# Design review: a nanobody against an SH3 domain-containing protein

The target was an SH3 domain-containing protein from Characiphysae.

Target sequence: MDKLGCLIVLAVSFGLLHQAAHTVRMEKLADRKICADKYCSYVISVAEALEDYIASDCRFINLKKGQMIYVYSKLKPVEGAGVFWSGSVYGDRYMDQMGVIGYFPYNHVNETQIFEKKTIEMPTTDMDFFCD

Starting nanobody, numbered sequentially along the chain: EVQLVESGGGLVQPGGSLRLSCAASGFTISSYWMSWVRQAPGKGLEWIGRISTEGSTEYNPSLKSLVTISRDNSKNTLYLQMNSLRAEDTATYYCARERGGGGAPLLGLRIWGQGTTVTVSS

Predicted starting complex, target first:
Amino acid sequence: MDKLGCLIVLAVSFGLLHQAAHTVRMEKLADRKICADKYCSYVISVAEALEDYIASDCRFINLKKGQMIYVYSKLKPVEGAGVFWSGSVYGDRYMDQMGVIGYFPYNHVNETQIFEKKTIEMPTTDMDFFCD
Amino acid sequence: EVQLVESGGGLVQPGGSLRLSCAASGFTISSYWMSWVRQAPGKGLEWIGRISTEGSTEYNPSLKSLVTISRDNSKNTLYLQMNSLRAEDTATYYCARERGGGGAPLLGLRIWGQGTTVTVSS
């Protein structure tokens, strides 16, 4: 391949990556969610992890069996996507997974304490599933 | 390396005031949306408020009258002013950097400090 051919291939490859980046937003896990407030900023419940869960991408968080999880939102089920809640793992230190809120399958946890007295249902946004 | 270090916590009497600091290193604080979050013992995270890259502030409505967020770009430092403190304000206070701006506050926080503890007790 001559120099011109290599440059054309590079330009096409860059263009394809650019198009892929324009189409890649993390797919929504649900269209609606249930929270305690419009910022999903208060705990709905406390749960305990029944088994390990390995996050497949940055929308999700890792769980280790036995960990205590604060639940902030519950996604409304969507066919084919599974049922996910969002929360954070409680710990003395937040340095590794500290304060990180992400999604996990609802059936990997058991709620041990329910705090919500009033919840609201609202649409999800693209930023609820942002992972770039 | 990106780092956030909170300071200024301690014991304070009810009705008192306290200013917390969050020193940032490894990045320019004004280039990111920044939040304050707290966690009371045995409770989940509670978002306090945030400051945008433009300097606009937004607060948890339940705390808006009690707190003020500011920053000093020359010191690369974020501040949380708290007034009329109550026993229920006892918590570990964290600053955190958003991965992007304008979304749900807690879900977008990726870089966290280790926190500073405030105890409100007579």

All structures and binding outcomes here were computed, and none was measured experimentally.

## Step 1: L106M

Owing to L106M in CDR3, the predicted complex weakened sharply. The binder's leucine had rested against target S41, Y72 and I101, whereas the methionine variant could not be placed reliably. This largely hydrophobic patch may need leucine's branched shape, which a flexible methionine lacks. The starting design remained the baseline.

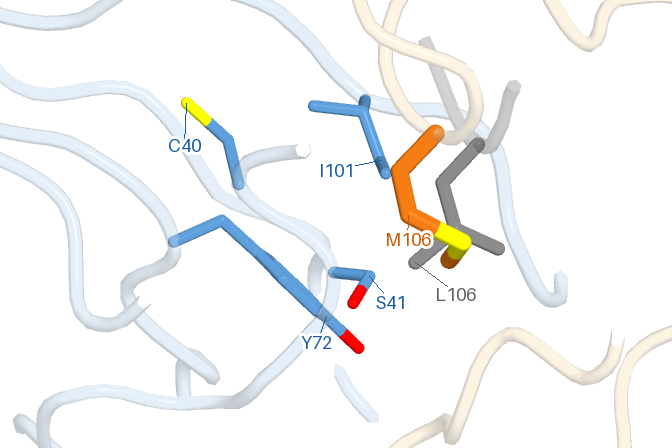
L106M beside target C40, S41, Y72 and I101, with the old side chain gray, the new one orange and target residues blue. Each close-up shows one of several predicted models, with close polar atoms joined by dashes; the discussion ignores those that don't recur across predictions.

## Step 2: P105L

What P105L did to predicted binding was weaken it. This CDR3 proline had lain against Y39 in a target loop, and with leucine no dependable pose emerged. Proline both restrains a backbone and sits well on aromatic rings, so either property may have been missed. P105 stayed.

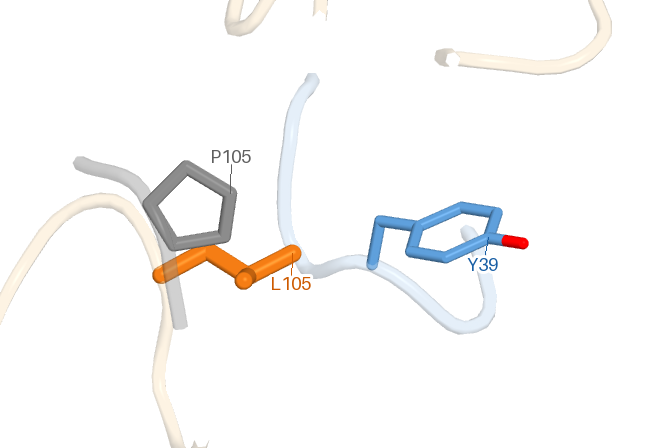
P105L shown with target Y39.

## Step 3: L107T

The binder was altered by L107T, and its modelled grip on the target was thereby loosened. In CDR3, L107 had contacted target I101, Y103 and D128. The threonine variant had no trustworthy pose, but a shorter, more polar side chain would plausibly cover the isoleucine and tyrosine less well. The substitution was dropped.

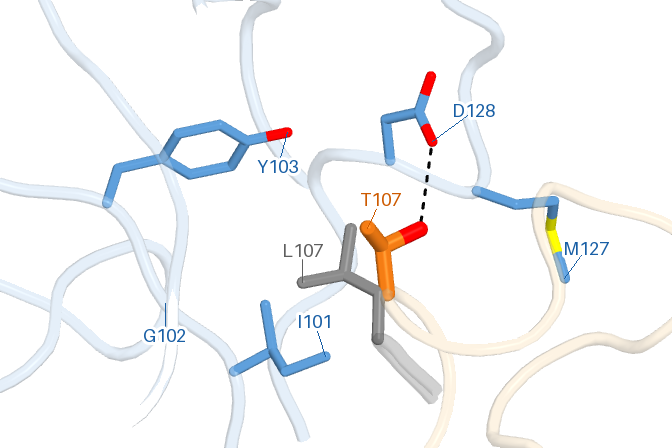
L107T beside target I101, Y103, M127 and D128.

## Step 4: L107V

The effect of L107V on predicted binding was detrimental. Valine offered a hydrophobic replacement for the leucine on target I101 and Y103, yet its complex was also uncertain. Polarity alone therefore seemed unlikely to explain the threonine result, and leucine's reach and shape probably mattered. The baseline was unchanged.

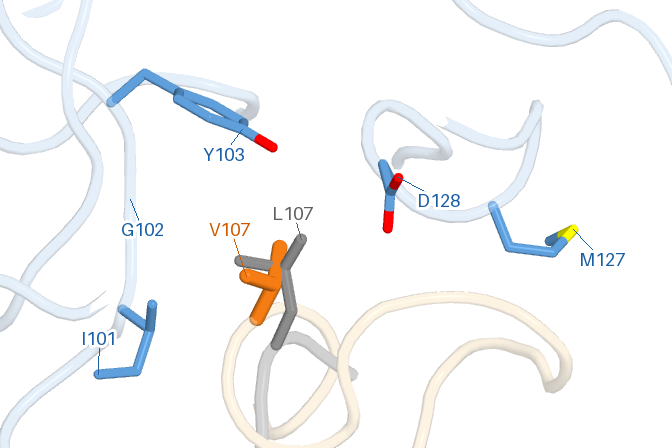
L107V beside target I101, Y103, M127 and D128.

## Step 5: G103F

In the G103F variant, the computed interaction with the target was weakened. The CDR3 glycine had only grazed M127 in a target helix, and no reliable pose showed where phenylalanine would go. The ring may have been too bulky for this part of the loop, and it was not kept.

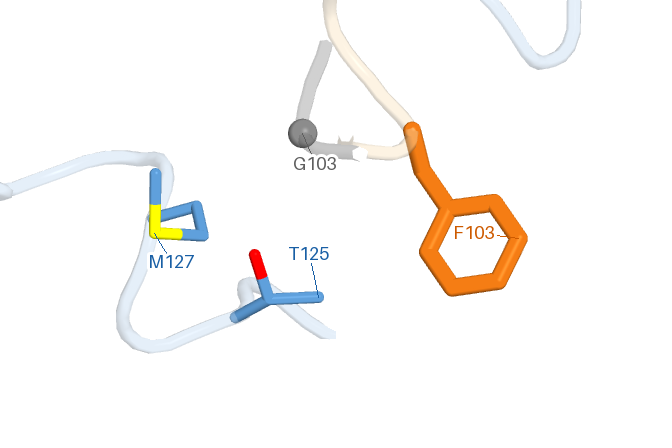
G103F laid onto the earlier design's pose, with target T125 and M127.

## Step 6: G108N

For predicted binding to the target, G108N was beneficial. The CDR3 glycine had made no steady contact, and asparagine merely brushed target M127. Elsewhere, binder L45 lost its packing against target G99, as did binder E58 against target Y39. These contacts did not explain the gain, although replacing a flexible glycine may have steadied the loop. This variant became the baseline.

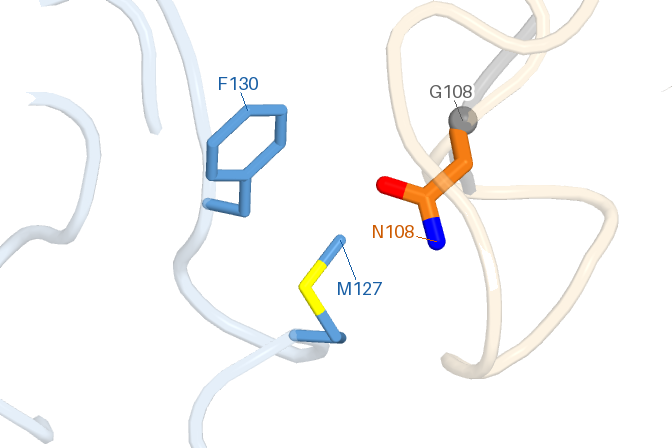
G108N shown with target M127 and F130.

## Step 7: L107W

With L107W, the modelled complex weakened. Leucine had touched target I101 and Y103. Tryptophan kept both, extended to target R59, G102, D128 and F129, and formed hydrogen bonds to the backbone of M127, D128 and F130.

In the framework, binder Q39 and E58 gained packing against target Y94 and Y39 respectively, and binder W112 hydrogen-bonded to the backbone of target M98. The broader contacts did not account for the poorer result, a reminder that touching more of a target need not improve a design. L107 was retained.

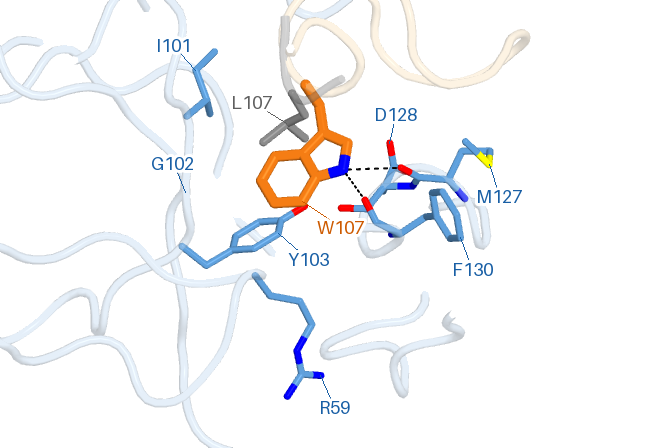
L107W among target R59, I101, Y103, M127, D128 and F130.

## Step 8: N108F

What N108F did was greatly weaken predicted binding. Asparagine had sat at the margin of target M127, while the phenylalanine variant had no convincing placement. A nearby methionine can be a good partner for an aromatic ring, but this position seemed to suit a smaller, polar residue. N108 stayed in the baseline.

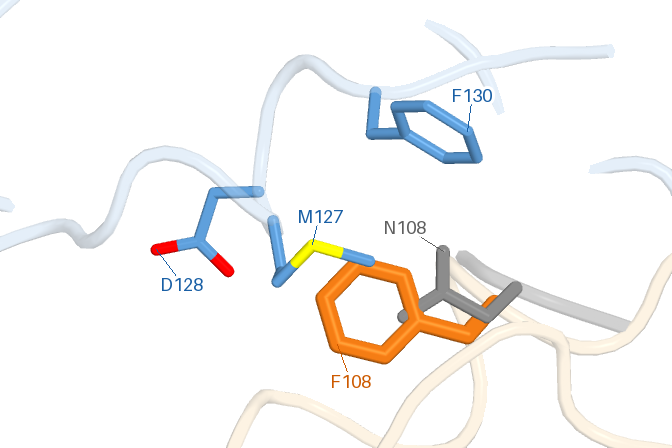
N108F beside target M127, D128 and F130.

## Step 9: G103D

The binder was altered by G103D, and its expected grip stayed about as it was. Glycine had lightly touched target T125 and M127. Aspartate formed a salt bridge with K33 on a target strand, and binder A104 gained contact with target C40. However, the new carboxylate also lay close to target D128, so repulsion may have cancelled the attraction. The substitution was not carried forward.

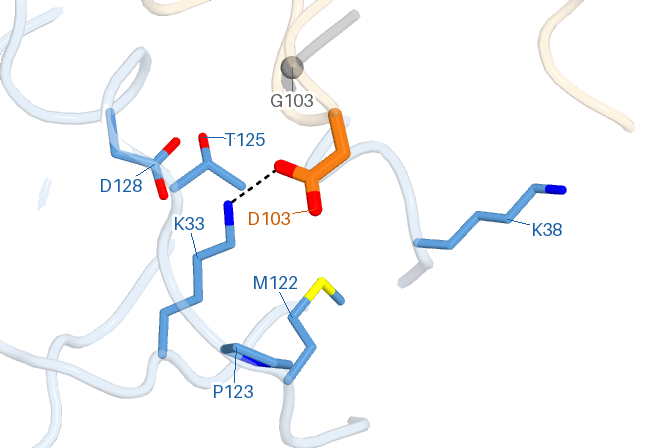
G103D with the old binder laid onto the new pose, near target K33, K38, T125 and D128.

## Step 10: L106E

The effect of L106E on computed binding was severely detrimental. Leucine's seat on target S41, Y72 and I101 gave way to an uncertain pose. Burying a charge there would probably be costly, and since uncharged methionine had also fared badly, shape appeared to matter as well. The baseline kept L106.

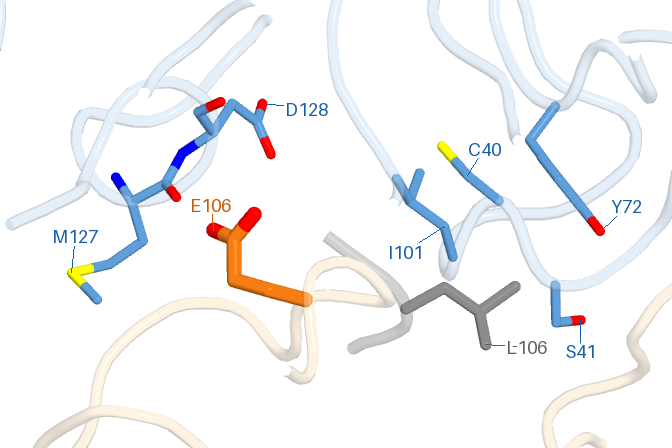
L106E laid onto the earlier design's pose, with target S41, Y72, I101 and D128.

## Step 11: P105W

In the P105W variant, the predicted interaction was greatly weakened. No reliable arrangement replaced proline's contact with target Y39. Any opportunity for aromatic stacking apparently failed to make up for losing a compact residue that constrained the loop. Tryptophan was rejected.

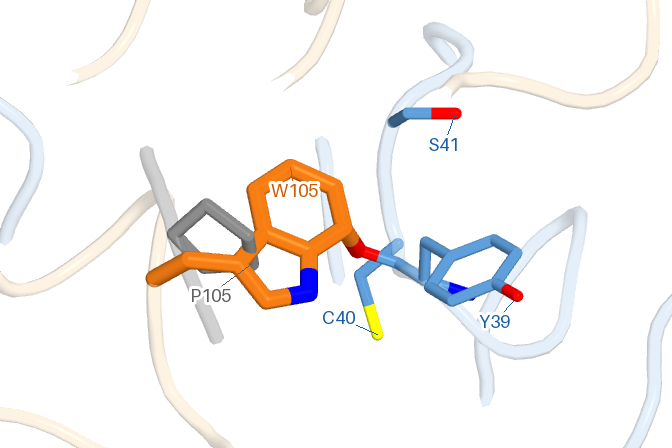
P105W beside target Y39, C40 and S41.

## Step 12: A104K

For modelled binding, A104K was very harmful. This CDR3 alanine had made glancing contact with target K33, Y39 and D128, and the lysine variant could not be positioned with confidence. Lysine might in principle have paired with D128, but its length or repulsion from K33 could have outweighed that. Alanine remained.

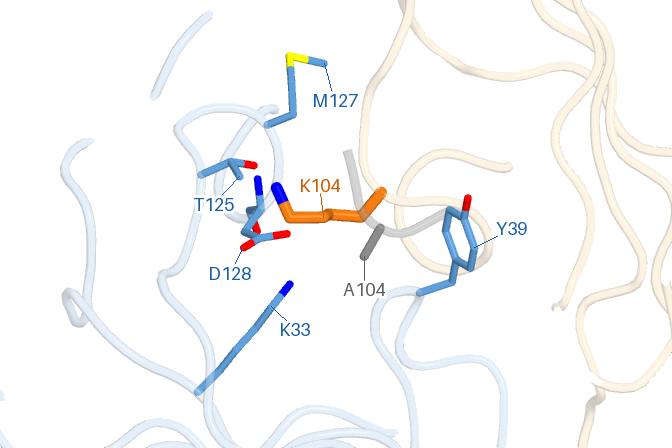
A104K laid onto the earlier design's pose, with target K33, Y39 and D128.

## Step 13: G103S

Owing to G103S, the predicted complex strengthened. Where glycine had skimmed target T125 and M127, serine hydrogen-bonded to target K33. Binder E58, R99 and A104 gained packing against target Y39, M127 and C40 respectively, while binder N60 and S62 lost their contacts with target Y42.

A small, neutral hydroxyl plausibly engaged K33 without phenylalanine's bulk or aspartate's conflict with target D128. The baseline now carried G103S+G108N.

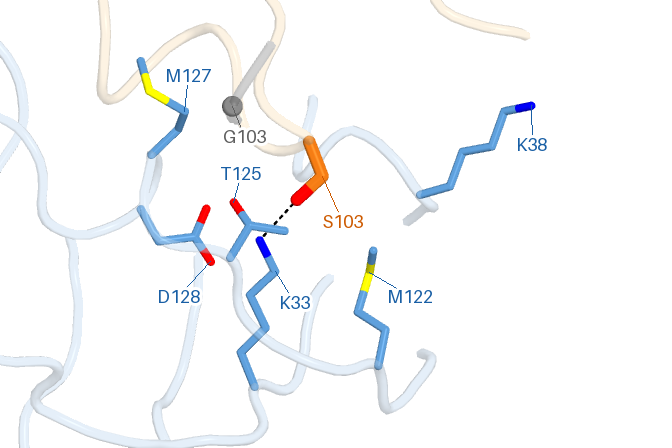
G103S among target K33, T125, M127 and D128.

## Step 14: P105F

What P105F did to expected binding was weaken it substantially. Proline had again been resting on target Y39, and phenylalanine left the pose unresolved. The result echoed leucine and tryptophan, suggesting that hydrophobic surface alone could not do proline's job. The baseline stood.

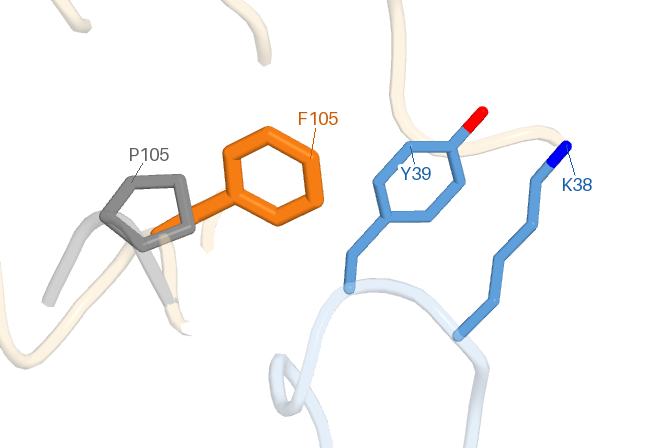
P105F shown with target K38 and Y39.

## Step 15: R99H

The binder was altered by R99H in CDR3, which tightened its predicted grip. In the baseline, arginine had lain against target M127 and F130 and formed a salt bridge with D132. Histidine gave up M127, kept F130, and both packed against and hydrogen-bonded to D132.

Its compact polar ring may have fitted this terminal stretch of the target better than a long, flexible arginine, even without the salt bridge. R99H joined the baseline.

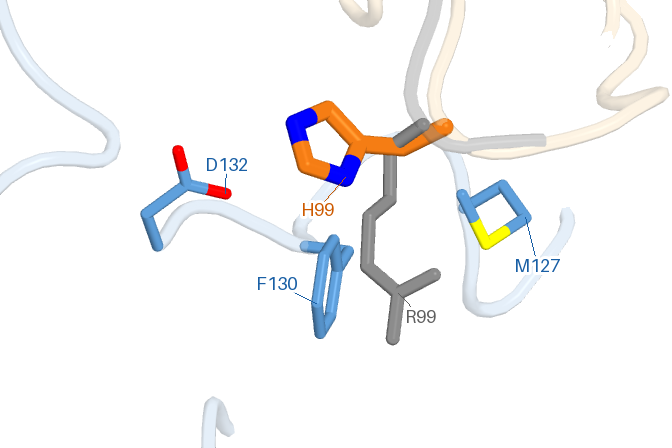
R99H beside target M127, F130 and D132.

## Step 16: L107Q

The effect of L107Q on modelled binding was unfavorable. Glutamine preserved leucine's contact with target I101, exchanged packing on target Y103 for a hydrogen bond, and also bonded to the backbone of target D128. Binder L45 shifted from target I101 to M98. The polar bonds may not have repaid the cost of stripping water from the amide and losing leucine's fit. L107 was kept.

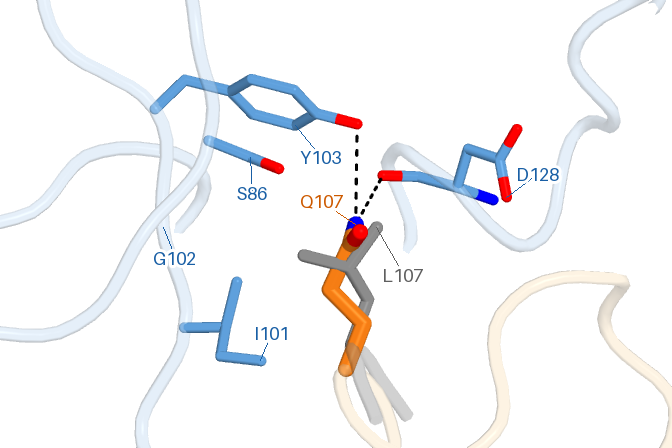
L107Q among target S86, I101, Y103 and D128.

## Step 17: S103W

In the S103W variant, the computed interaction was much weaker. Serine had hydrogen-bonded to target K33, whereas tryptophan yielded no credible pose. Together with G103F, this suggested that the position had little room for an aromatic side chain. Serine stayed.

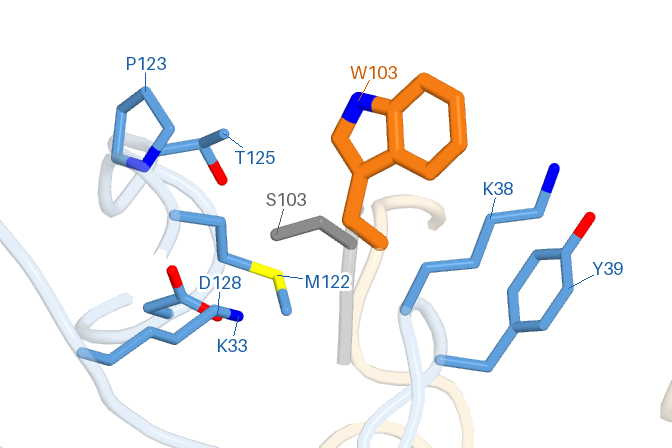
S103W beside target K33, K38, Y39 and D128.

## Step 18: P105V

For predicted binding, P105V was highly damaging. Valine still touched target Y39, as proline had, and added a backbone-to-backbone hydrogen bond with it. Binder N60 and S62 regained hydrogen bonds to target Y42, and binder L106 regained contact with target S41. However, S41 lost its backbone hydrogen bond with binder W47 and its packing with binder N60.

The contacts alone did not explain so large a loss. Since every replacement at position 105 had hurt, proline's restraint on CDR3 was a plausible common factor. The baseline was retained.

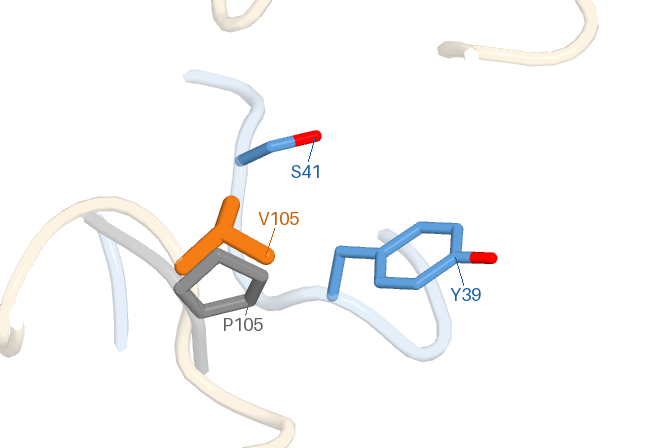
P105V shown with target Y39 and S41.

## The final design: R99H+G103S+G108N

The best design combined R99H+G103S+G108N. It was predicted to bind far better than the starting nanobody, and its interface was modelled with confidence.

Final sequence: EVQLVESGGGLVQPGGSLRLSCAASGFTISSYWMSWVRQAPGKGLEWIGRISTEGSTEYNPSLKSLVTISRDNSKNTLYLQMNSLRAEDTATYYCAREHGGGSAPLLNLRIWGQGTTVTVSS

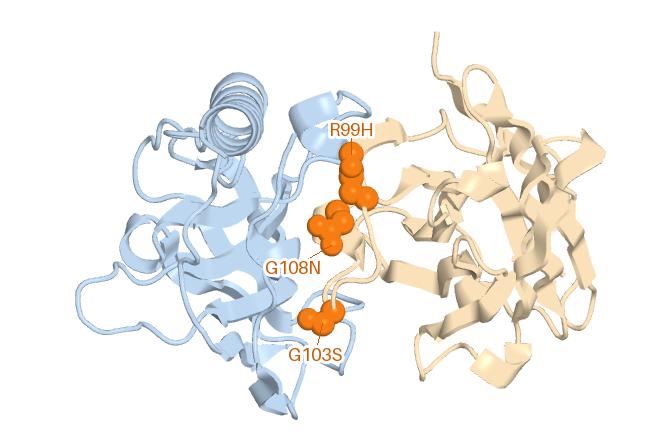
The whole final complex, with the target pale blue, the binder pale orange and the R99H+G103S+G108N side chains as orange spheres.

## What this target wants from a binder

The predictions favored a precisely shaped hydrophobic core in CDR3: P105 against target Y39, L106 against target Y72 and I101, and L107 against target I101 and Y103. The framework also carried much of the interface, although its side-chain preferences went untested. Binder E46, W47, E58, N60 and P61 lined the target loop from Y39 to Y42, binder G42 met target Y70, and binder L45 met target Y72 and I101.

Around that core, the predictions favored polar residues of modest size. These were histidine at binder position 99 for target F130 and D132, serine at 103 for target K33, and asparagine at 108, whose benefit had no clear explanation in the contacts. At binder position 104, beside target C40, alanine was preferred to lysine.

The predictions argued against aromatic bulk at binder positions 103 and 108, and a negative charge at 103 brought no net gain. They also disfavored every replacement tried for P105, L106 or L107, even those that added packing or hydrogen bonds.